# Tuning a nanobody against an ArsR family regulator, substitution by substitution

The target was an ArsR family transcriptional regulator from Microbacteriaceae, and the sequence used may be just one domain of the protein. The binder was a nanobody of 120 residues.

Target sequence: MAALSQRLAAIASPQRMRIIAELMTGETHVSELARRVGMSRALLYMHLTKLQEAGFIHGHLALSEDGKALKLFELSDFSITITPASIAAALPEENEQ

Starting nanobody: DVQLVESGGGLVQPGGSLRLSCAASGDVTSDDTMGWYRQAPGKQRELVATIMGPSLTLYADSVKGRFTISRDNAKNTVYLQMNSLRPEDTAVYYCNAEIELEDGDDELYWGQGTLVTVSS

Predicted complex (target, then binder):
């Protein structure tokens, strides 16, 4: 599981928030997602990498009816509640050694 | 304008490993998508793994945890590390590049294929 700090950093971006919001409609092919959010594919790939590494999205491969490879992304299940207590509980225990 | 040359195929026993390489030449950049497909006799070609840009990767469920795609952008080369090979991984493996054209369409390029046989 990605550390809380990595997860917060991944969503501290209006662009990545837009990607998450767009994926609320369901799994989406990467080319369609780029078009919908108005990003170049190169920029989208960088943002998707950050979201995937932080565990907010996942992807899978499928075939279209005409045999094309589809690269589909969708939201992972997540819910984050931020309080002083939840932040304190998320600190890495190995740092105490 | 794009040439793809695969190497690294061969005969291996179940549980073994192979590393495939795909050297790209021409108008391929680190922002483009590359991948590996495979086709077993009598079956449709299937996408095995893809790398979009420098590090965004996806895998077919049948190979997750066993195969790793990577790229060396300085050499314009994509690799497929195949571990824990099974007889059902036997196929011709094809390298593919997807080059974005104007207006967002893709032009697809294919290598000649390299045979992987997993058999005792």
């Amino acid at each position: 599981m990605a550390a809380l700090s990595q997860r917060l950093a991944a969503i501290a971006s209006p662009q990545r928030m837009r990607i998450i919001a767009e994926l609320m409609t369901g799994e989406t092919h990467v080319s369609e997602l780029a078009r919908r959010v108005g990003m170049s594919r190169a920029l989208l790939y960088m943002h998707l990498t950050k979201l995937q590494e932080a565990g907010f999205i996942h992807g899978h491969l499928a075939l279209s009816e005409d045999g094309k490879a589809l690269k589909l992304f969708e939201l992972s299940d997540f819910s984050i509640t931020i309080t002083p207590a939840s932040i304190a509980a998320a600190l890495p225990e190995e740092n105490e050694q | 304008d794009v040439q793809l040359v695969e190497s690294g195929g061969g005969l291996v026993q179940p549980g073994g490993s192979l590393r495939l390489s795909c050297a790209a030449s021409g108008d391929v950049t680190s922002d483009d998508t590359m991948g590996w497909y495979r086709q077993a006799p009598g079956k449709q070609r299937e996408l095995v793994a893809t790398i979009m840009g420098p590090s965004l990767t996806l895998y077919a469920d049948s190979v997750k945890g066993r195969f790793t795609i990577s790229r060396d952008n300085a050499k314009n080369t994509v690799y497929l590390q195949m571990n824990s090979l099974r007889p059902e991984d036997t196929a011709v493996y094809y390298c593919n590049a997807e080059i974005e054209l104007e207006d967002g369409d893709d032009e697809l390029y294919w290598g000649q294929g390299t045979l992987v046989t997993v058999s005792s």

The site on the target spanned a helical stretch, including R41, Y45, L48 and T49, and neighbouring strands, including L61, A69, K71 and F73. Residues are numbered sequentially along each chain, without an antibody numbering scheme.

Every structure and binding outcome described here was computed, not measured. Each variant was compared with the parent sequence, meaning the best design up to that point.

## 1. E100->W

E100->W, in the nanobody's CDR3, decreased predicted affinity sharply. The glutamate had both packed against target R41 and formed a salt bridge with it. Tryptophan kept the packing but had no charge to offer, and the backbone hydrogen bond from binder G104 to R41 also disappeared. An aromatic ring can stack on arginine, but here that seemed a poor trade for the polar contacts.

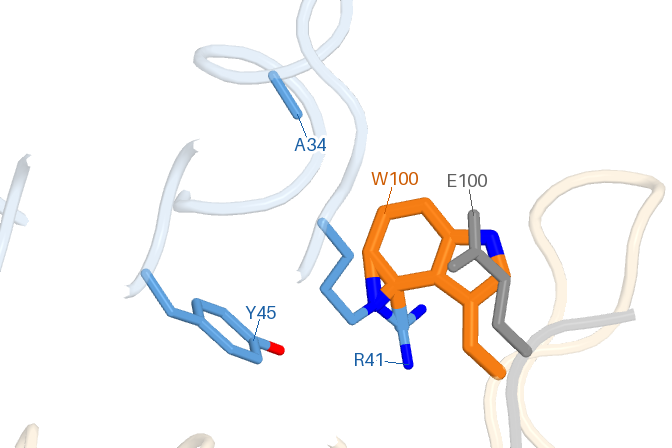
E100->W near target A34, R41 and Y45, with the old side chain in gray, the new one in orange and target residues in blue. Throughout, dashed lines are the polar contacts of just the one model drawn; some don't hold up in repeat predictions, and the text doesn't count them.

## 2. G53->A

G53->A in CDR2 gave a poorer predicted binder. Glycine had only grazed target Y45, and alanine grazed both Y45 and T49, while binder D105 gained a salt bridge to target R35. These contacts do not explain the decline. The loop may have depended on backbone angles that glycine adopts more easily than other residues.

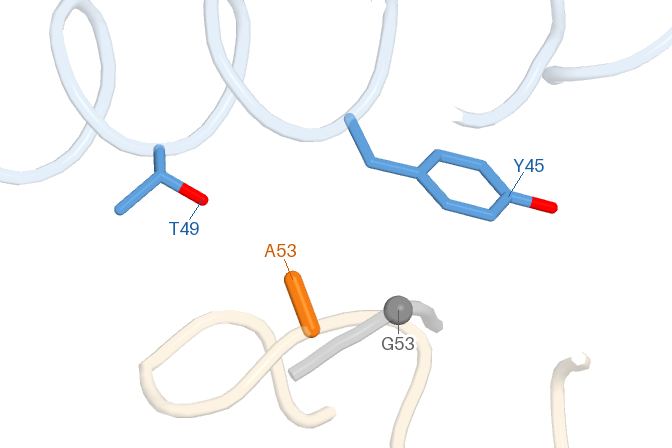
G53->A with target Y45 and T49.

## 3. D106->E

Predicted affinity was essentially unchanged by D106->E in CDR3. The longer acid kept the salt bridge to target R41 and added some packing against it, which suggested that this position tolerated either length of acidic side chain. With no clear gain, D106 was retained.

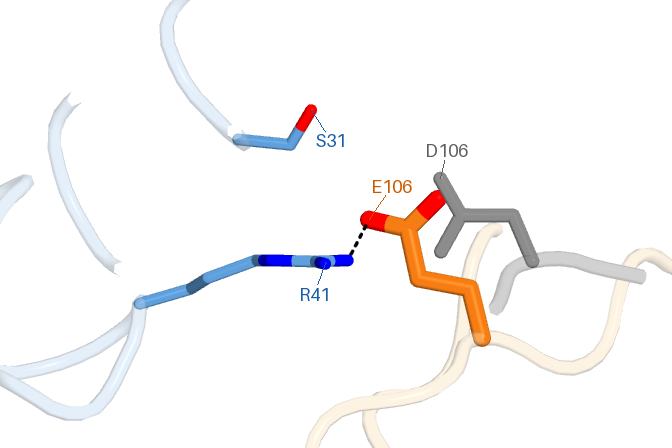
D106->E with target S31 and R41.

## 4. L58->W and E98->S

Together, L58->W in CDR2 and E98->S in CDR3 were expected to hurt badly, and no reliable model of the complex emerged. Binder L58 had rested on target G59, L61, K71 and F73, while binder E98 had formed a salt bridge with K71. Tryptophan may have been too bulky, and serine could not supply the charge. Either could have been responsible.

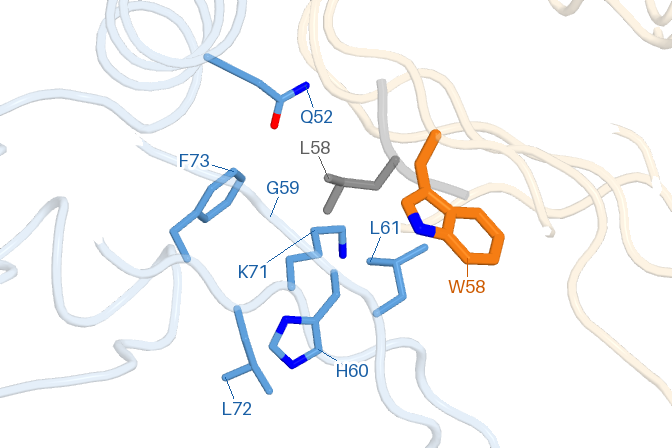
L58->W among target G59, L61, K71, F73 and their neighbours.

## 5. G53->L and E100->T

The variant with G53->L in CDR2 and E100->T in CDR3 was a far poorer predicted binder, with no dependable placement on the target. It put a large side chain where glycine had skimmed target Y45 and removed an acid that had paired with target R41. Both positions had already proved sensitive, and their effects could not be separated here.

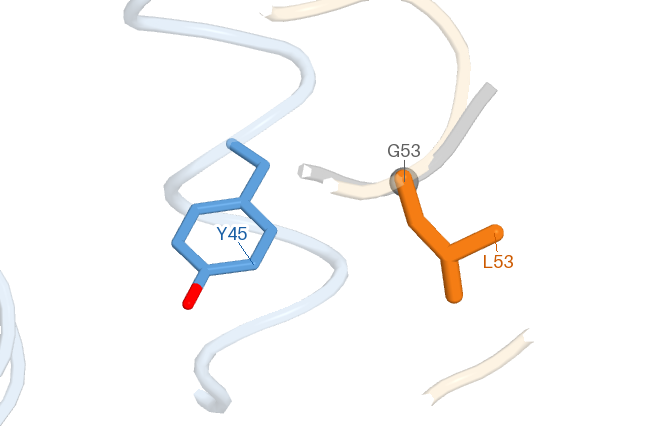
G53->L beside target Y45.

## 6. D31->N and E98->L

Combining D31->N in CDR1 with E98->L in CDR3 decreased predicted affinity. Binder D31 had packed on target A42, whereas asparagine only brushed A42 and Y45. Leucine gave up the salt bridge to target K71 and packed on L61, A69 and K71 instead.

The whole nanobody shifted. Its T33 exchanged a hydrogen bond to target Y45 for one to K71, its L56 reached target Q52, and its framework residue L47 left target L61 and A69. The new contacts apparently did not make up for the old arrangement, though neither substitution could be blamed alone.

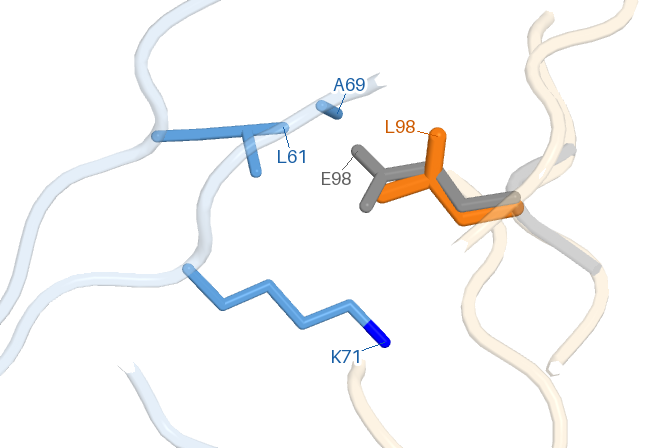
E98->L with target L61, A69 and K71, the old binder overlaid on the new pose.

## 7. S55->T and L56->V

Predicted affinity fell steeply with S55->T and L56->V, both in CDR2, and the binding mode became uncertain. Binder S55 had scarcely touched target T49, but binder L56 had nestled among target Y45, L48, T49 and F73. The shorter valine may not have reached across that largely hydrophobic patch, although a contribution from the threonine could not be excluded.

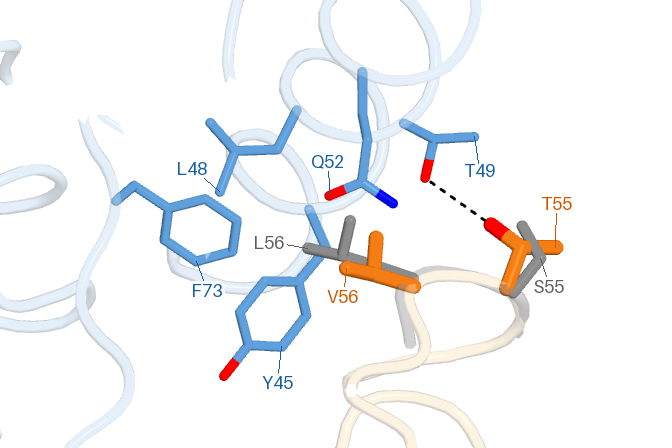
L56->V and S55->T with target Y45, L48, T49, Q52 and F73.

## 8. T50->Q and Y59->N

T50->Q and Y59->N, both in CDR2, increased predicted affinity. Threonine had packed on target K71, and the longer glutamine packed on target L61 instead. Binder position 59 touched L61 only lightly before and after. Meanwhile, framework L47 extended its packing to target A62 and L63.

A closer fit along the target's strands was a plausible cause, but the gain belonged to the pair. Both substitutions were carried into the new parent sequence.

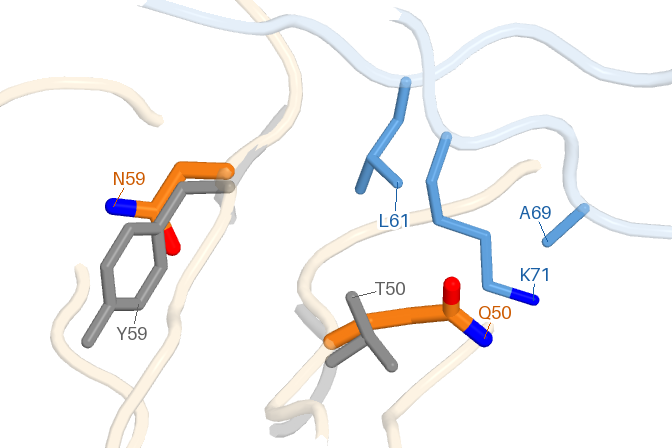
T50->Q and Y59->N with target L61, A69 and K71.

## 9. L58->Y

L58->Y in CDR2 was expected to hurt considerably, leaving no trustworthy bound structure. Leucine had fitted against target G59, L61, K71 and F73. As with the earlier tryptophan, a large, rigid ring may not have suited that space, and this time no second substitution clouded the result.

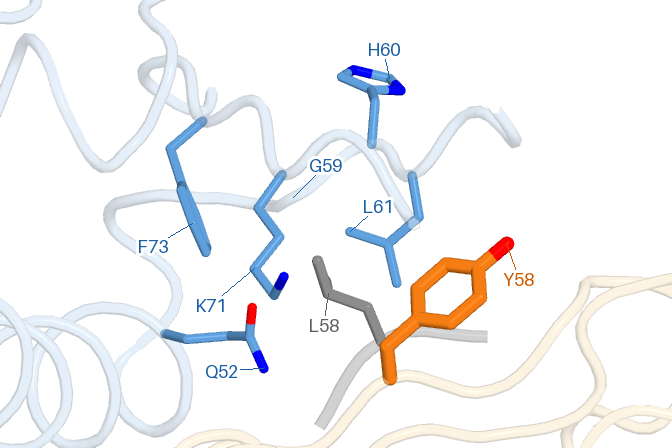
L58->Y among target G59, L61, K71, F73 and their neighbours.

## 10. M52->G

A much poorer predicted binder resulted from M52->G in CDR2, and its position on the target could not be established. Methionine had packed on target Y45 and K71, spanning the helical and strand parts of the site. Removing the side chain probably left a gap there and may also have loosened the loop.

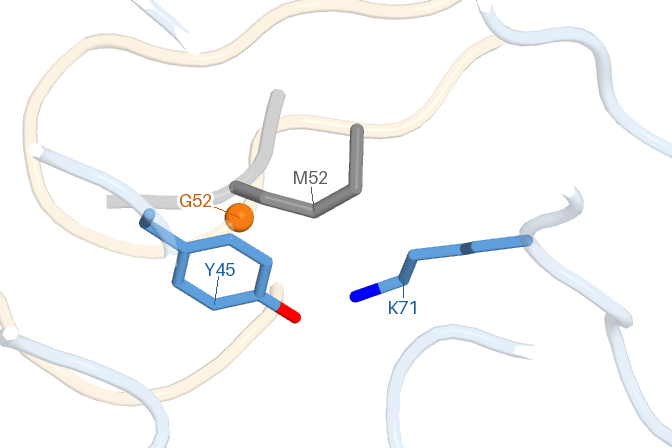
M52->G with target Y45 and K71.

## 11. Q50->W and M52->W

The CDR2 pair Q50->W and M52->W decreased predicted affinity greatly. Where glutamine had packed on target L61, binder W50 also reached Y45 and K71. Binder W52 stayed on target Y45 but exchanged K71 for M46, and binder S55 gained a hydrogen bond to target E53.

In return, binder T33 merely packed on target Y45 instead of hydrogen bonding to it, binder D31 left target A42, and binder L47 left target A62. The two large rings together may have crowded out established contacts.

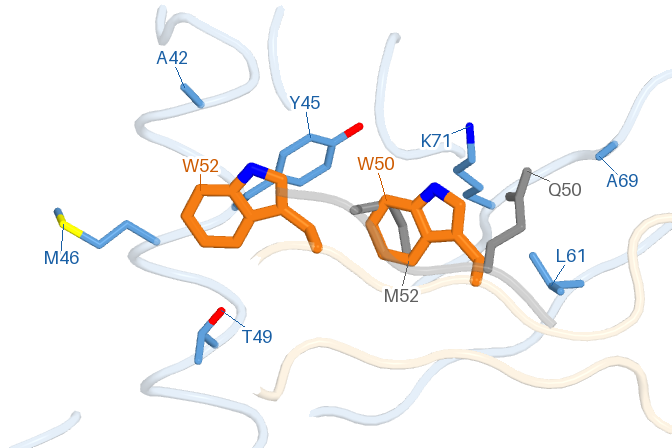
Q50->W and M52->W with target Y45, M46, L61, K71 and nearby residues.

## 12. G53->E

With G53->E in CDR2, predicted affinity dropped markedly. Glutamate skimmed target Y45, M46 and T49 without finding a charged partner. Binder Q50, P54 and L56 made new contacts with target K71, T49 and Q52, respectively. However, target Y45 lost its hydrogen bond from binder T33 and its packing from binder L56, and binder D31 left target A42. As with alanine and leucine, a side chain here may have disturbed how the loop sat.

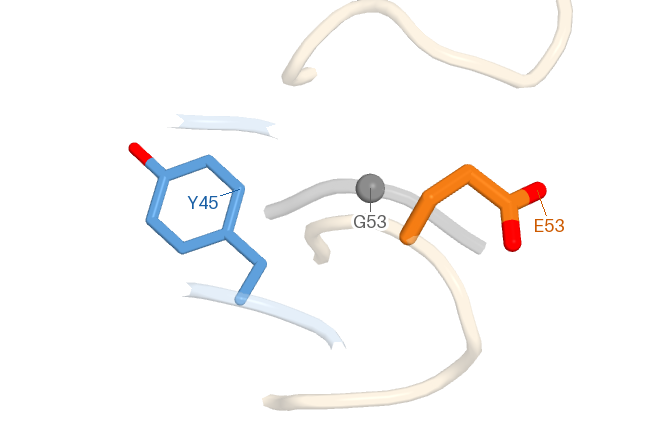
G53->E beside target Y45.

## 13. N59->L

N59->L in CDR2 was expected neither to help nor to hurt. Leucine made only glancing contact with target L61, as asparagine and tyrosine had before it. The position seemed too peripheral for added hydrophobicity to matter, and the parent sequence kept N59.

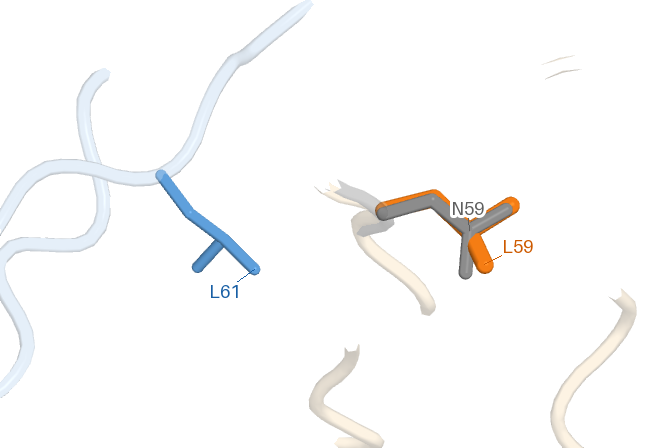
N59->L beside target L61.

## 14. M52->I

M52->I in CDR2 produced a far poorer predicted binder. Isoleucine still packed on target Y45 and K71, and binder L56 gained contact with target Q52. Yet binder D31 came off target A42, and binder T33 lost its hydrogen bond to Y45. Methionine's slim, flexible chain may have filled this space while letting CDR1 settle, something the branched isoleucine apparently could not do.

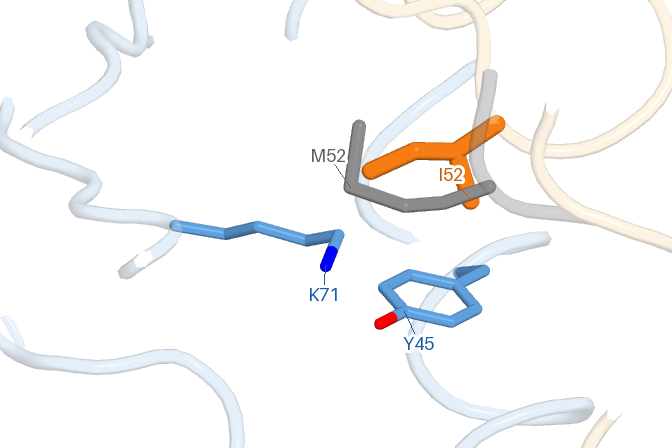
M52->I with target Y45 and K71.

## 15. E98->I

Predicted affinity decreased substantially with E98->I in CDR3, and no convincing complex was modelled. Isoleucine could not replace the salt bridge to target K71. This single substitution showed that binder E98 mattered in its own right, probably through its charge, in keeping with the paired variants carrying serine or leucine there.

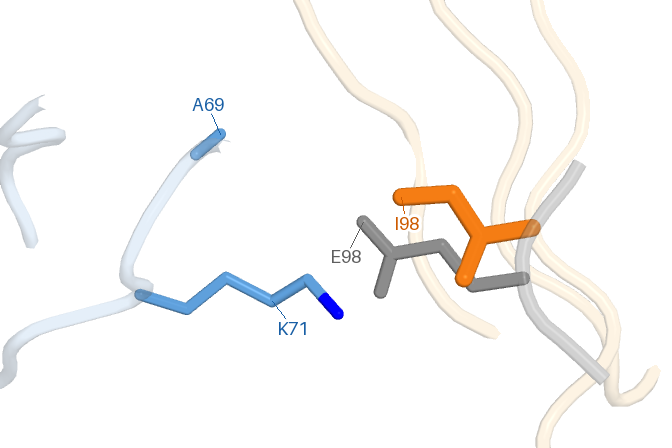
E98->I with target A69 and K71.

## 16. L56->F and E98->Y

L56->F in CDR2 with E98->Y in CDR3 was expected to hurt severely, and the binding geometry was left unresolved. Phenylalanine replaced a leucine packed on target Y45, L48 and F73, while tyrosine removed the charge paired with target K71. Since losing E98 could be so costly alone, this variant said little about the phenylalanine.

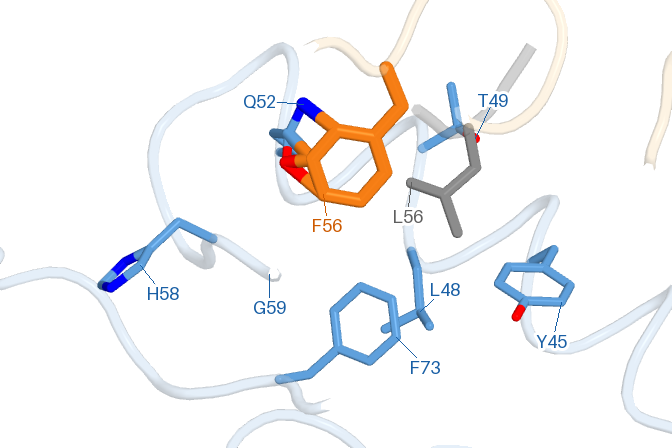
L56->F among target Y45, L48, F73 and their neighbours.

## 17. L56->I

The L56->I variant, in CDR2, was a much poorer predicted binder and lacked a credible docked position. Isoleucine matches leucine in size and is similarly hydrophobic, but like valine it branches next to the backbone. The patch formed by target Y45, L48 and F73 therefore appeared to select for shape as well as oiliness.

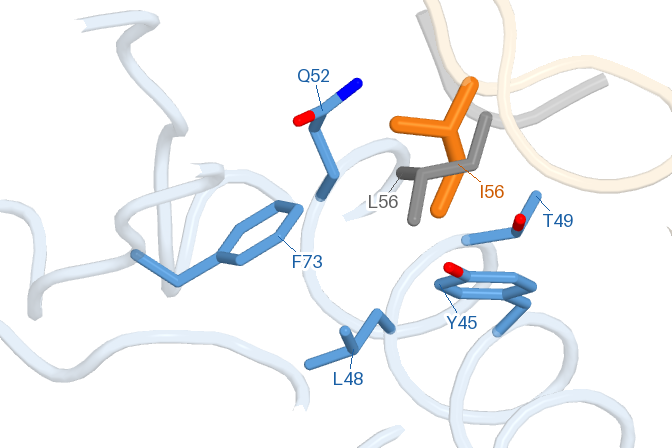
L56->I with target Y45, L48, T49, Q52 and F73.

## 18. T33->E and E98->R

T33->E in CDR1 and E98->R in CDR3 brought a large decrease in predicted affinity, with no reliable bound model. The first replaced the threonine that hydrogen bonded to target Y45. The second put a positive charge in place of the acid facing target K71. Repulsion was plausible, but the share of each substitution remained unknown.

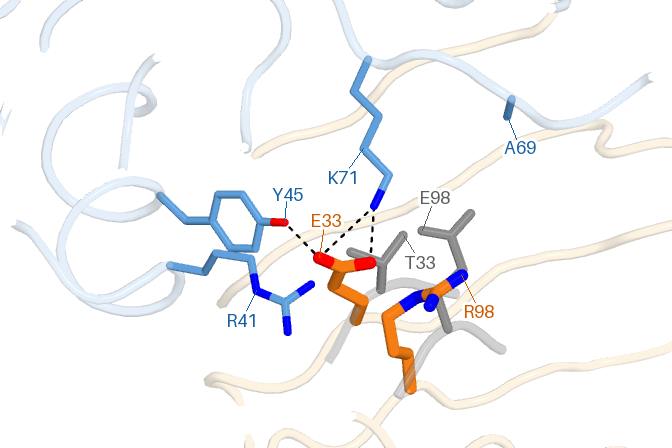
T33->E and E98->R with target R41, Y45, A69 and K71.

## 19. Q50->Y

Q50->Y in CDR2 increased predicted affinity. Glutamine had packed only on target L61, whereas tyrosine covered L61, A69 and K71, and binder M52 regained its packing on target F73. The ring probably suited the nonpolar surface formed by leucine, alanine and the lysine's hydrocarbon stem. Unlike the variant with tryptophans at binder positions 50 and 52, this one preserved the CDR1 contacts. It became the parent sequence.

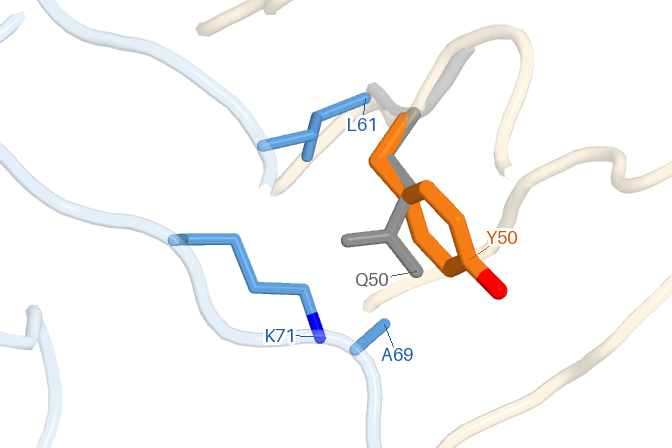
Q50->Y with target L61, A69 and K71.

## The resulting design

The best design overall was this last variant, which differed from the start by T50->Y and Y59->N. It was a better predicted binder than the starting nanobody, and its interface was modelled with confidence.

Final nanobody: DVQLVESGGGLVQPGGSLRLSCAASGDVTSDDTMGWYRQAPGKQRELVAYIMGPSLTLNADSVKGRFTISRDNAKNTVYLQMNSLRPEDTAVYYCNAEIELEDGDDELYWGQGTLVTVSS

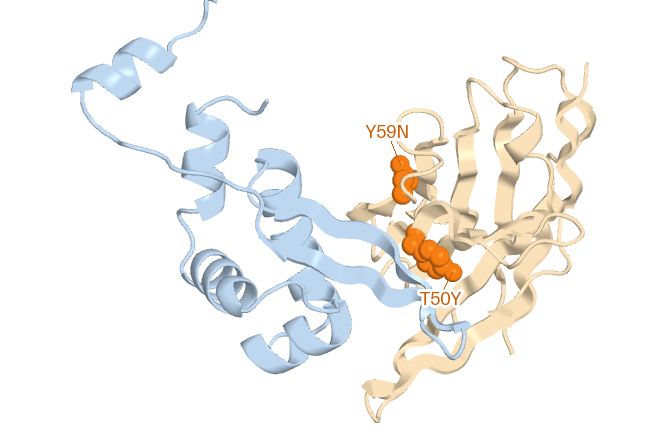
The whole final complex, with the target in pale blue, the binder in pale orange and side chains that differ from the start as orange spheres.

## What this target wants from a binder

The predictions favored acidic partners for the target's basic residues: binder E98 for K71, and binder E100 and an acid at 106 for R41, which also took a backbone hydrogen bond from binder G104.

They also favored closely fitted nonpolar side chains in CDR2. Binder M52 lay on target Y45, K71 and F73, binder L56 on Y45, L48, T49 and F73, and binder L58 on G59 through L61, K71 and F73. Tyrosine was the preferred residue among those tried at binder position 50, covering target L61, A69 and K71, with framework L47 extending the packing to A62 and L63. Around this core, binder T33 hydrogen bonded to target Y45, the backbone of binder T57 did so to target Q52, and binder D31 rested on target A42. Binder position 59 appeared tolerant.

On the binder, the predictions argued against removing the acids at 98 and 100, adding a side chain at G53, placing aromatic rings at 58, or swapping M52 or L56 even for a similar hydrophobic residue. They favored added packing that left the existing salt bridges and hydrogen bonds in place.